Substitutions in a nanobody against ThiS

The target is the sulfur carrier protein ThiS from Micrococcales.

Target sequence: MTSTDRHTAPARTRALVNGAPYDLGPTGTVPLTALVARLAPGHVTDGEVRGVAVAVDDVVVPRGAWESTAVRTGDRVEIVTAVQGG

Starting nanobody, numbered sequentially along the chain: QVKLEESGGGSVQAGGSLRLSCAASGHTANAIEMGWFRQVPGKEREGVARIILEFGSKWYADSVRDRFTISQDNAKNTVYLQMNSLKLEDTAIYYCTLLGFDPDDPSDLVEVWGQGTQVTVSS

All structures here are modeled, so every effect on binding is a prediction, not a measurement.

Q: The starting design is our reference. In its CDR2, Phe55 rests against the target's Asn18, Glu78 and Val80. Does F55W retain, exceed or fall short of the reference's predicted binding?

A: It falls far short. The variant cannot be placed on the target with confidence. Tryptophan keeps the aromatic character but adds a second ring, which may be more than this site can hold.

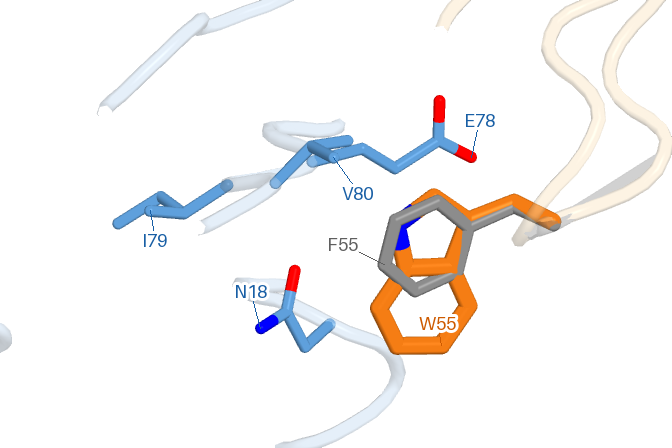
F55W laid onto the reference pose beside target Asn18, Glu78, Ile79 and Val80, with the old side chain gray, the new one orange and target residues blue. In every panel, a dashed line is a polar contact in that particular model; the discussion ignores those that don't recur across predictions.

Q: The binder's Glu33, in CDR1, just grazes the target's Val60. Does E33Q affect binding?

A: It seems to: predicted binding improves, and this variant becomes the reference. Gln33 also only grazes Val60, so the contacts do not explain the gain. Removing a negative charge next to a hydrophobic side chain, while keeping much the same shape, may help.

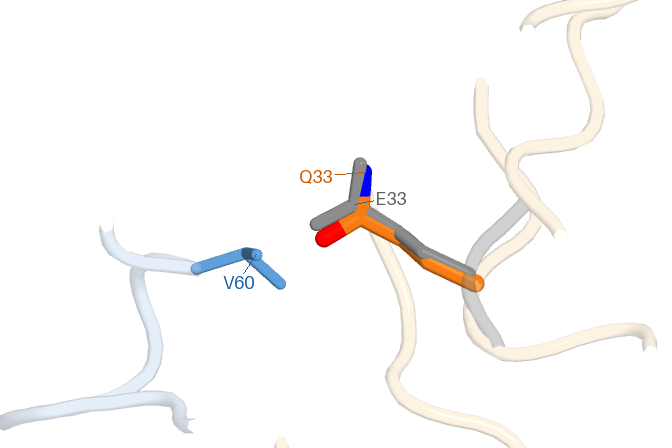
E33Q near the target's Val60.

Q: In CDR3, the binder's Asp105 forms a salt bridge with Arg50 on a target loop. Is D105E a good idea or a bad one for binding?

A: A bad one by the prediction, as affinity drops. Glu105 only brushes Arg50, and the salt bridge is gone. The charge is unchanged, so the extra methylene probably carries the carboxylate out of position.

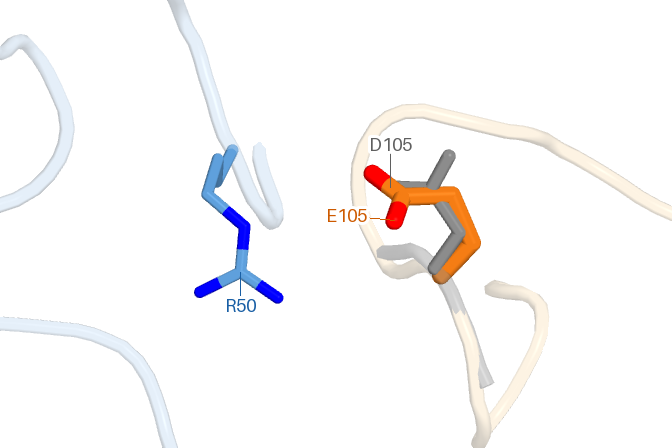
D105E beside the target's Arg50.

Q: The binder's Phe101, also in CDR3, lies against the target's Gly51, Val52, Ala53, Val80, Thr81 and Ala82. Would F101N hurt the binder's grip?

A: Yes, it is predicted to weaken binding greatly, and no reliable complex emerges. That patch is made of small, mostly nonpolar residues, and a short polar amide is probably a poor replacement for the broad ring that covers them.

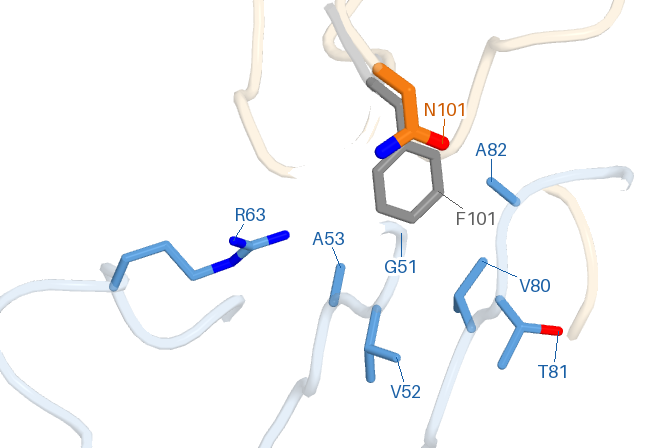
F101N laid onto the reference pose among target residues including Gly51, Val52, Ala53, Val80, Thr81 and Ala82.

Q: Consider the same ring on the same patch. Does the F101L variant bind more tightly than the reference?

A: No, its computed binding is far weaker, again without a dependable pose. Leucine is hydrophobic and still fares badly, which suggests that this position needs the size and flat face of phenylalanine as well as its nonpolar character.

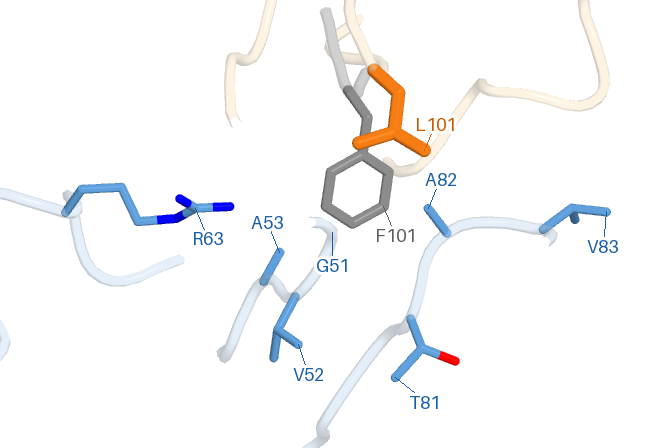
F101L laid onto the reference pose near target residues including Gly51, Val52, Ala53, Thr81 and Ala82.

Q: The binder's Ile52, in CDR2, leans on the target's Asp58. Will I52F match, beat or trail the reference?

A: Its predicted binding trails by a wide margin, and its position on the target is uncertain. A rigid ring may not fit the space that the compact, branched isoleucine occupies.

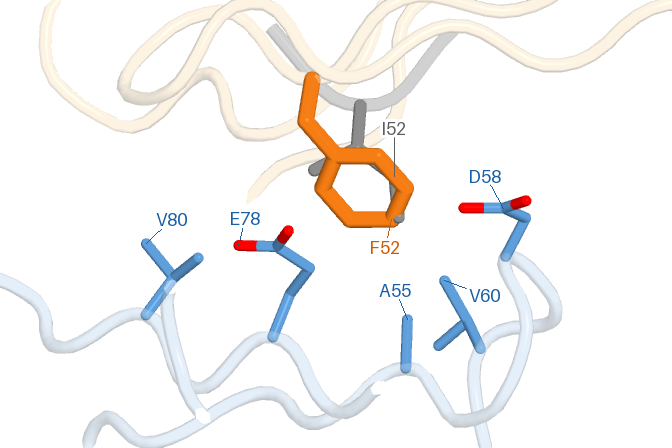
I52F with the target's Ala55, Asp58, Val60, Glu78 and Val80.

Q: Nearby in CDR2, the binder's Glu54 makes only glancing contact with the target's Val80. Tell me, does E54L change binding?

A: It does not appear to. Predicted binding is about the same, and the reference keeps Glu54. Leu54 makes no lasting contact with the target, so this position probably lies too far toward the edge for a hydrophobic side chain to gain anything.

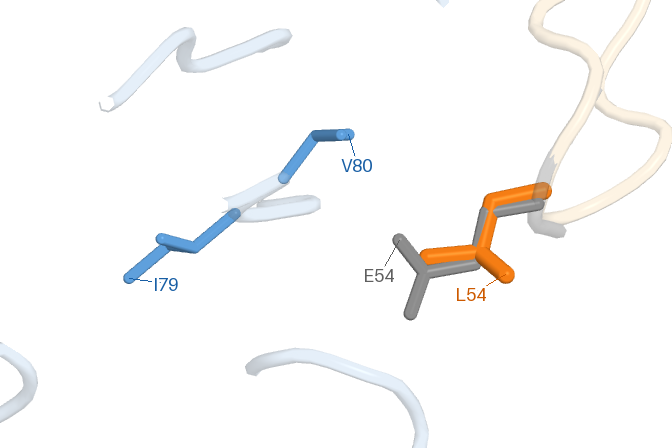
E54L near the target's Ile79 and Val80.

Q: In the current reference, the binder's Phe55 touches the target's Asn18, Glu78, Ile79 and Val80. What about F55L: good idea or bad?

A: Bad, with a steep drop in predicted affinity and no trustworthy pose. Leucine is smaller and branched, and it probably cannot lie along this stretch of target strand as a flat ring does.

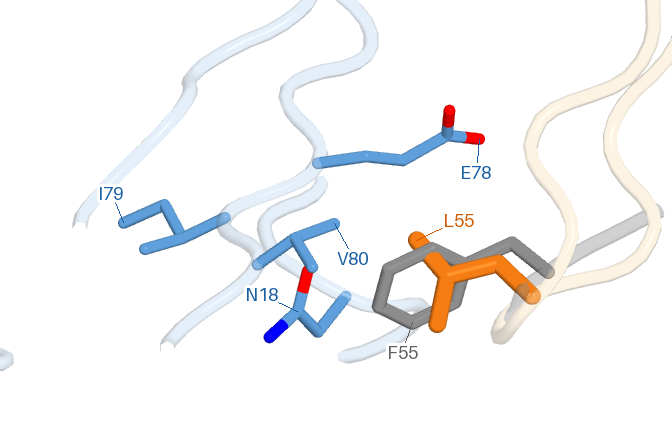
F55L beside the target's Asn18, Glu78, Ile79 and Val80.

Q: The binder's Ser57, in CDR2, makes a hydrogen bond to the target's Glu78. Would S57Y loosen the binder's hold?

A: Yes, it is expected to weaken binding severely, and the modeling settles on no convincing complex. Tyrosine has a hydroxyl too, but at the far end of a bulky ring. It likely overshoots Glu78 and crowds a spot where serine fits closely.

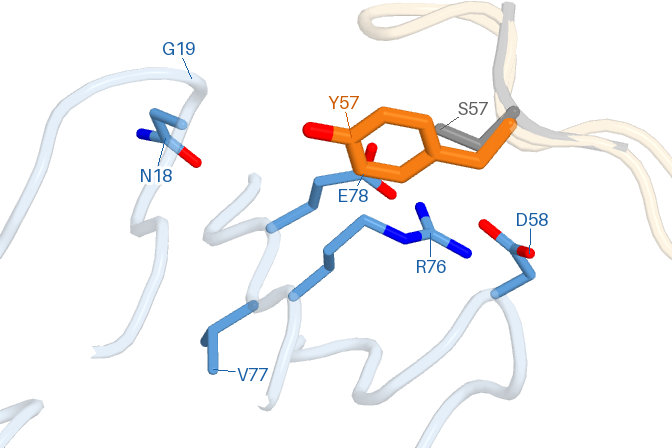
S57Y laid onto the reference pose near target residues including Asn18, Asp58, Arg76 and Glu78.

Q: Return to the binder's Phe55 and its contacts with the target's Asn18, Glu78, Ile79 and Val80. Does F55Y bind more tightly than the reference?

A: No, predicted binding is weaker, though the loss is milder than with tryptophan or leucine. Tyr55 keeps those contacts and adds hydrogen bonds to Asn18 and to the backbone of Ile79, so the contacts alone do not account for the decline. Perhaps the new bonds fail to repay the cost of stripping water from the hydroxyl and its partners.

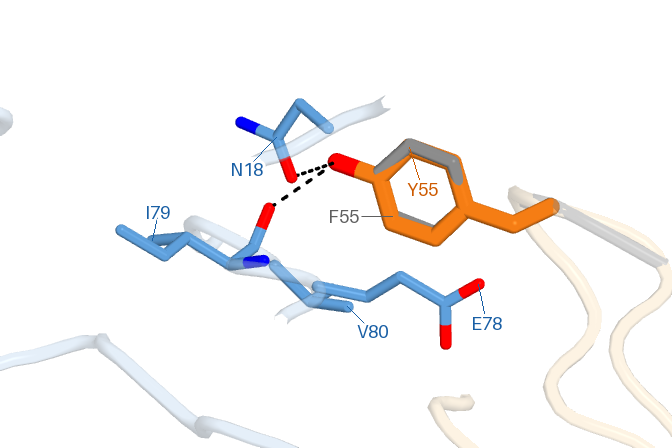
F55Y with the target's Asn18, Glu78, Ile79 and Val80.

Q: The reference still has Phe55 against that same strand and the target's Asn18. Does F55M retain, exceed or fall short of its binding?

A: It falls far short in the prediction, with no well-defined placement on the target. Methionine is hydrophobic and flexible, but has no flat face. Taken together, the substitutions here suggest a site suited to a single aromatic ring, preferably without a polar tip.

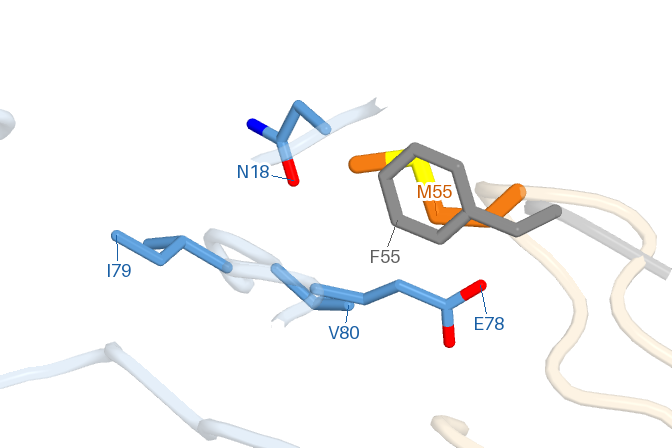
F55M alongside the target's Asn18, Glu78, Ile79 and Val80.

Q: The binder's Leu99, in CDR3, sits against Val60 on a target loop. Does L99N have any effect on binding?

A: It seems to: predicted binding weakens sharply, and the complex can no longer be modeled with confidence. Asparagine branches at the same point as leucine, but its polar amide probably cannot replace the hydrophobic contact with valine.

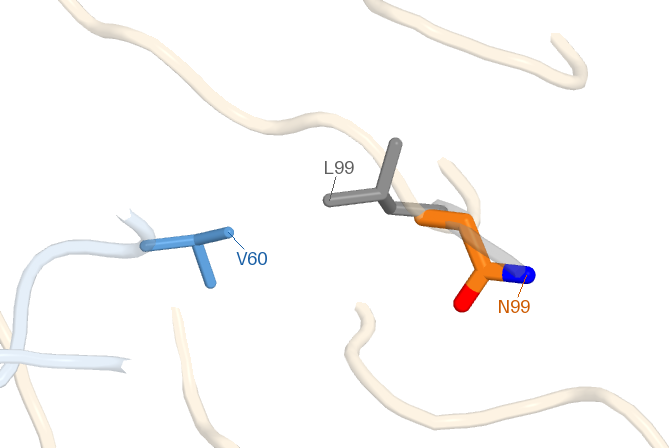
L99N laid onto the reference pose beside the target's Val60.

Q: In CDR3, the binder's Pro106 rests on the target's Arg50, and its backbone makes hydrogen bonds to Arg63 and to the backbone of Gly51. Is P106L a good move or a bad one?

A: A good one, as predicted affinity rises, and P106L joins E33Q in the reference. Leu106 keeps the contact with Arg50 and the backbone bond to Gly51. The bond to Arg63 disappears, as does the packing of the binder's Ser107 against Arg50. These losses do not explain a gain, but leucine may cover the nonpolar stem of Arg50 better, or let the loop relax once the proline ring is gone.

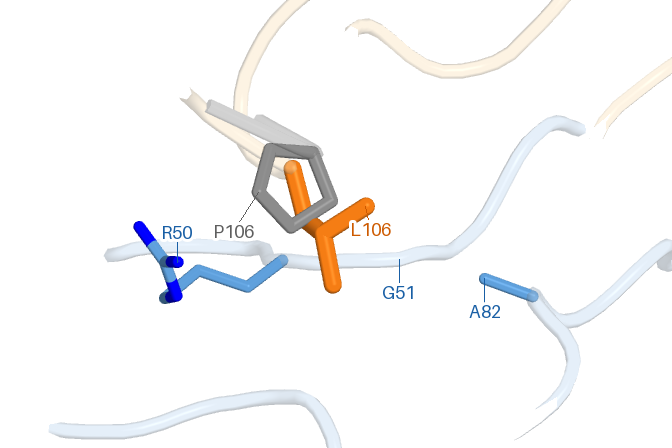
P106L with the target's Arg50, Gly51 and Ala82.

Q: Next door, the binder's Asp105 still holds its salt bridge to the target's Arg50. Would D105W hurt the grip?

A: Yes, the predicted loss is large, and no credible pose remains. Tryptophan can stack against arginine in some settings, but here it removes the charge and adds considerable bulk. Along with the glutamate result, this suggests that both the charge and the short reach of aspartate matter.

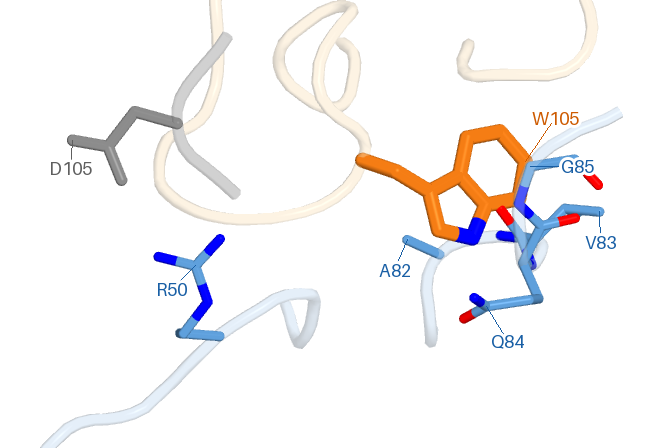
D105W laid onto the reference pose near target residues including Arg50, Ala82, Val83 and Gln84.

Q: The binder's Gly100 lies between Leu99 and Phe101 in CDR3 and has no consistent contact with the target. Does G100Q bind more tightly than the reference?

A: Yes, it is predicted to bind more tightly, and the reference now includes G100Q. Gln100 has no consistent contact either. However, the binder's Asn30, in CDR1, now meets the target's Ala82 and makes a hydrogen bond to the backbone of Val83. The benefit is probably indirect: replacing a flexible glycine may steady CDR3 or shift the neighboring CDR1 toward the target.

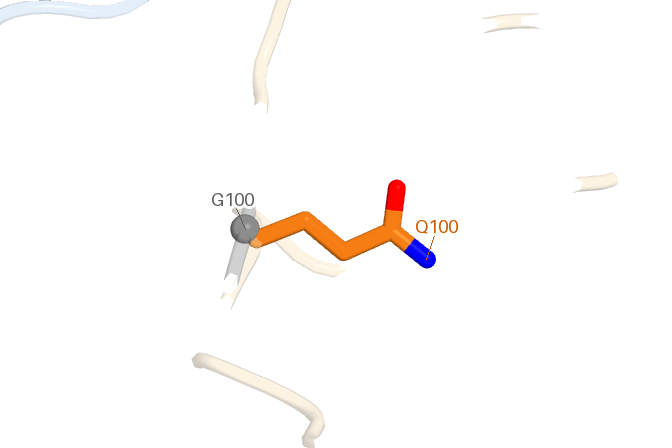
G100Q, with no target residue close enough to be drawn.

Q: The binder's Leu99 still lies against the target's Val60. Will L99V match, beat or trail the reference?

A: It trails far behind in predicted binding and is not kept. Val99 makes no stable contact with the target. The binder's Gln33 now presses against Val60, and its Ile52 trades the target's Asp58 for Ala55, but these shifts evidently do not compensate. Valine seems too short and asparagine too polar, pointing to a need for both reach and hydrophobicity.

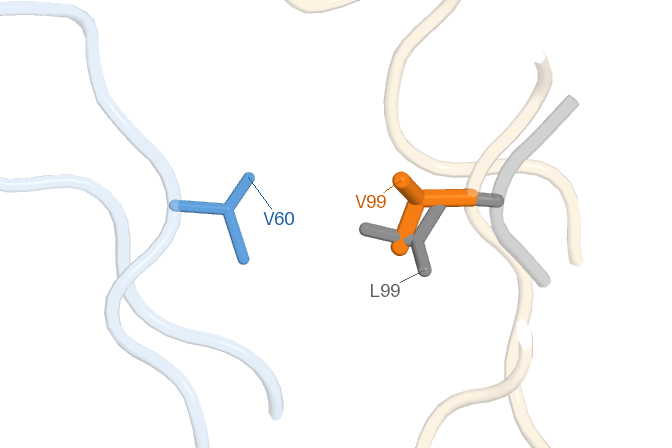
L99V near the target's Val60.

The best design overall is E33Q+G100Q+P106L. Its modeled interface is confident, and its predicted binding is far better than that of the starting nanobody.

Final sequence: QVKLEESGGGSVQAGGSLRLSCAASGHTANAIQMGWFRQVPGKEREGVARIILEFGSKWYADSVRDRFTISQDNAKNTVYLQMNSLKLEDTAIYYCTLLQFDPDDLSDLVEVWGQGTQVTVSS

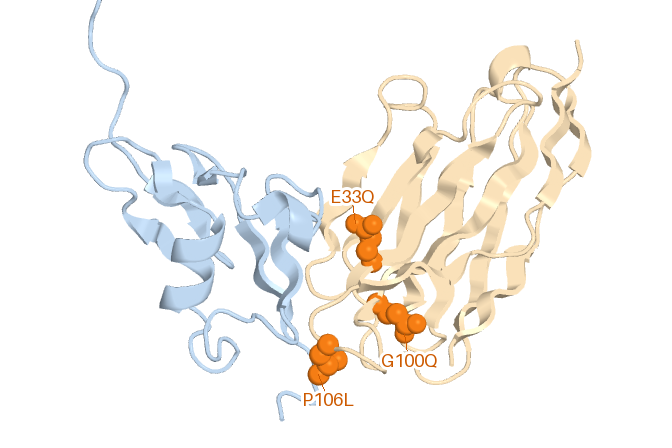
The whole final complex, with the target pale blue, the binder pale orange and the side chains that differ from the start as orange spheres.

So what does this target want from a binder? The predictions favor phenylalanine in two places: binder position 101, over the target's Gly51 to Ala53 and Val80 to Ala82, and position 55, against the target's Asn18, Glu78 and Val80. Around these rings they favor leucine at 99 to reach the target's Val60, a compact isoleucine at 52 beside Asp58, a small serine at 57 to bond with Glu78, and aspartate at 105 to pair with Arg50. In the final model, the binder's Asn30, Ile32, Trp59 and Leu109 also touch the target, though no trial tests them.

The predicted gains come from positions next to these anchors: a neutral glutamine at 33, glutamine in place of glycine at 100, and leucine at 106 against the target's Arg50 and Ala82. The predictions argue against replacing either phenylalanine, adding bulky rings at 52, 57 or 105, lengthening the acid at 105, and making position 99 shorter or polar. Even a similar side chain, or one that adds hydrogen bonds, can lower predicted binding at these positions.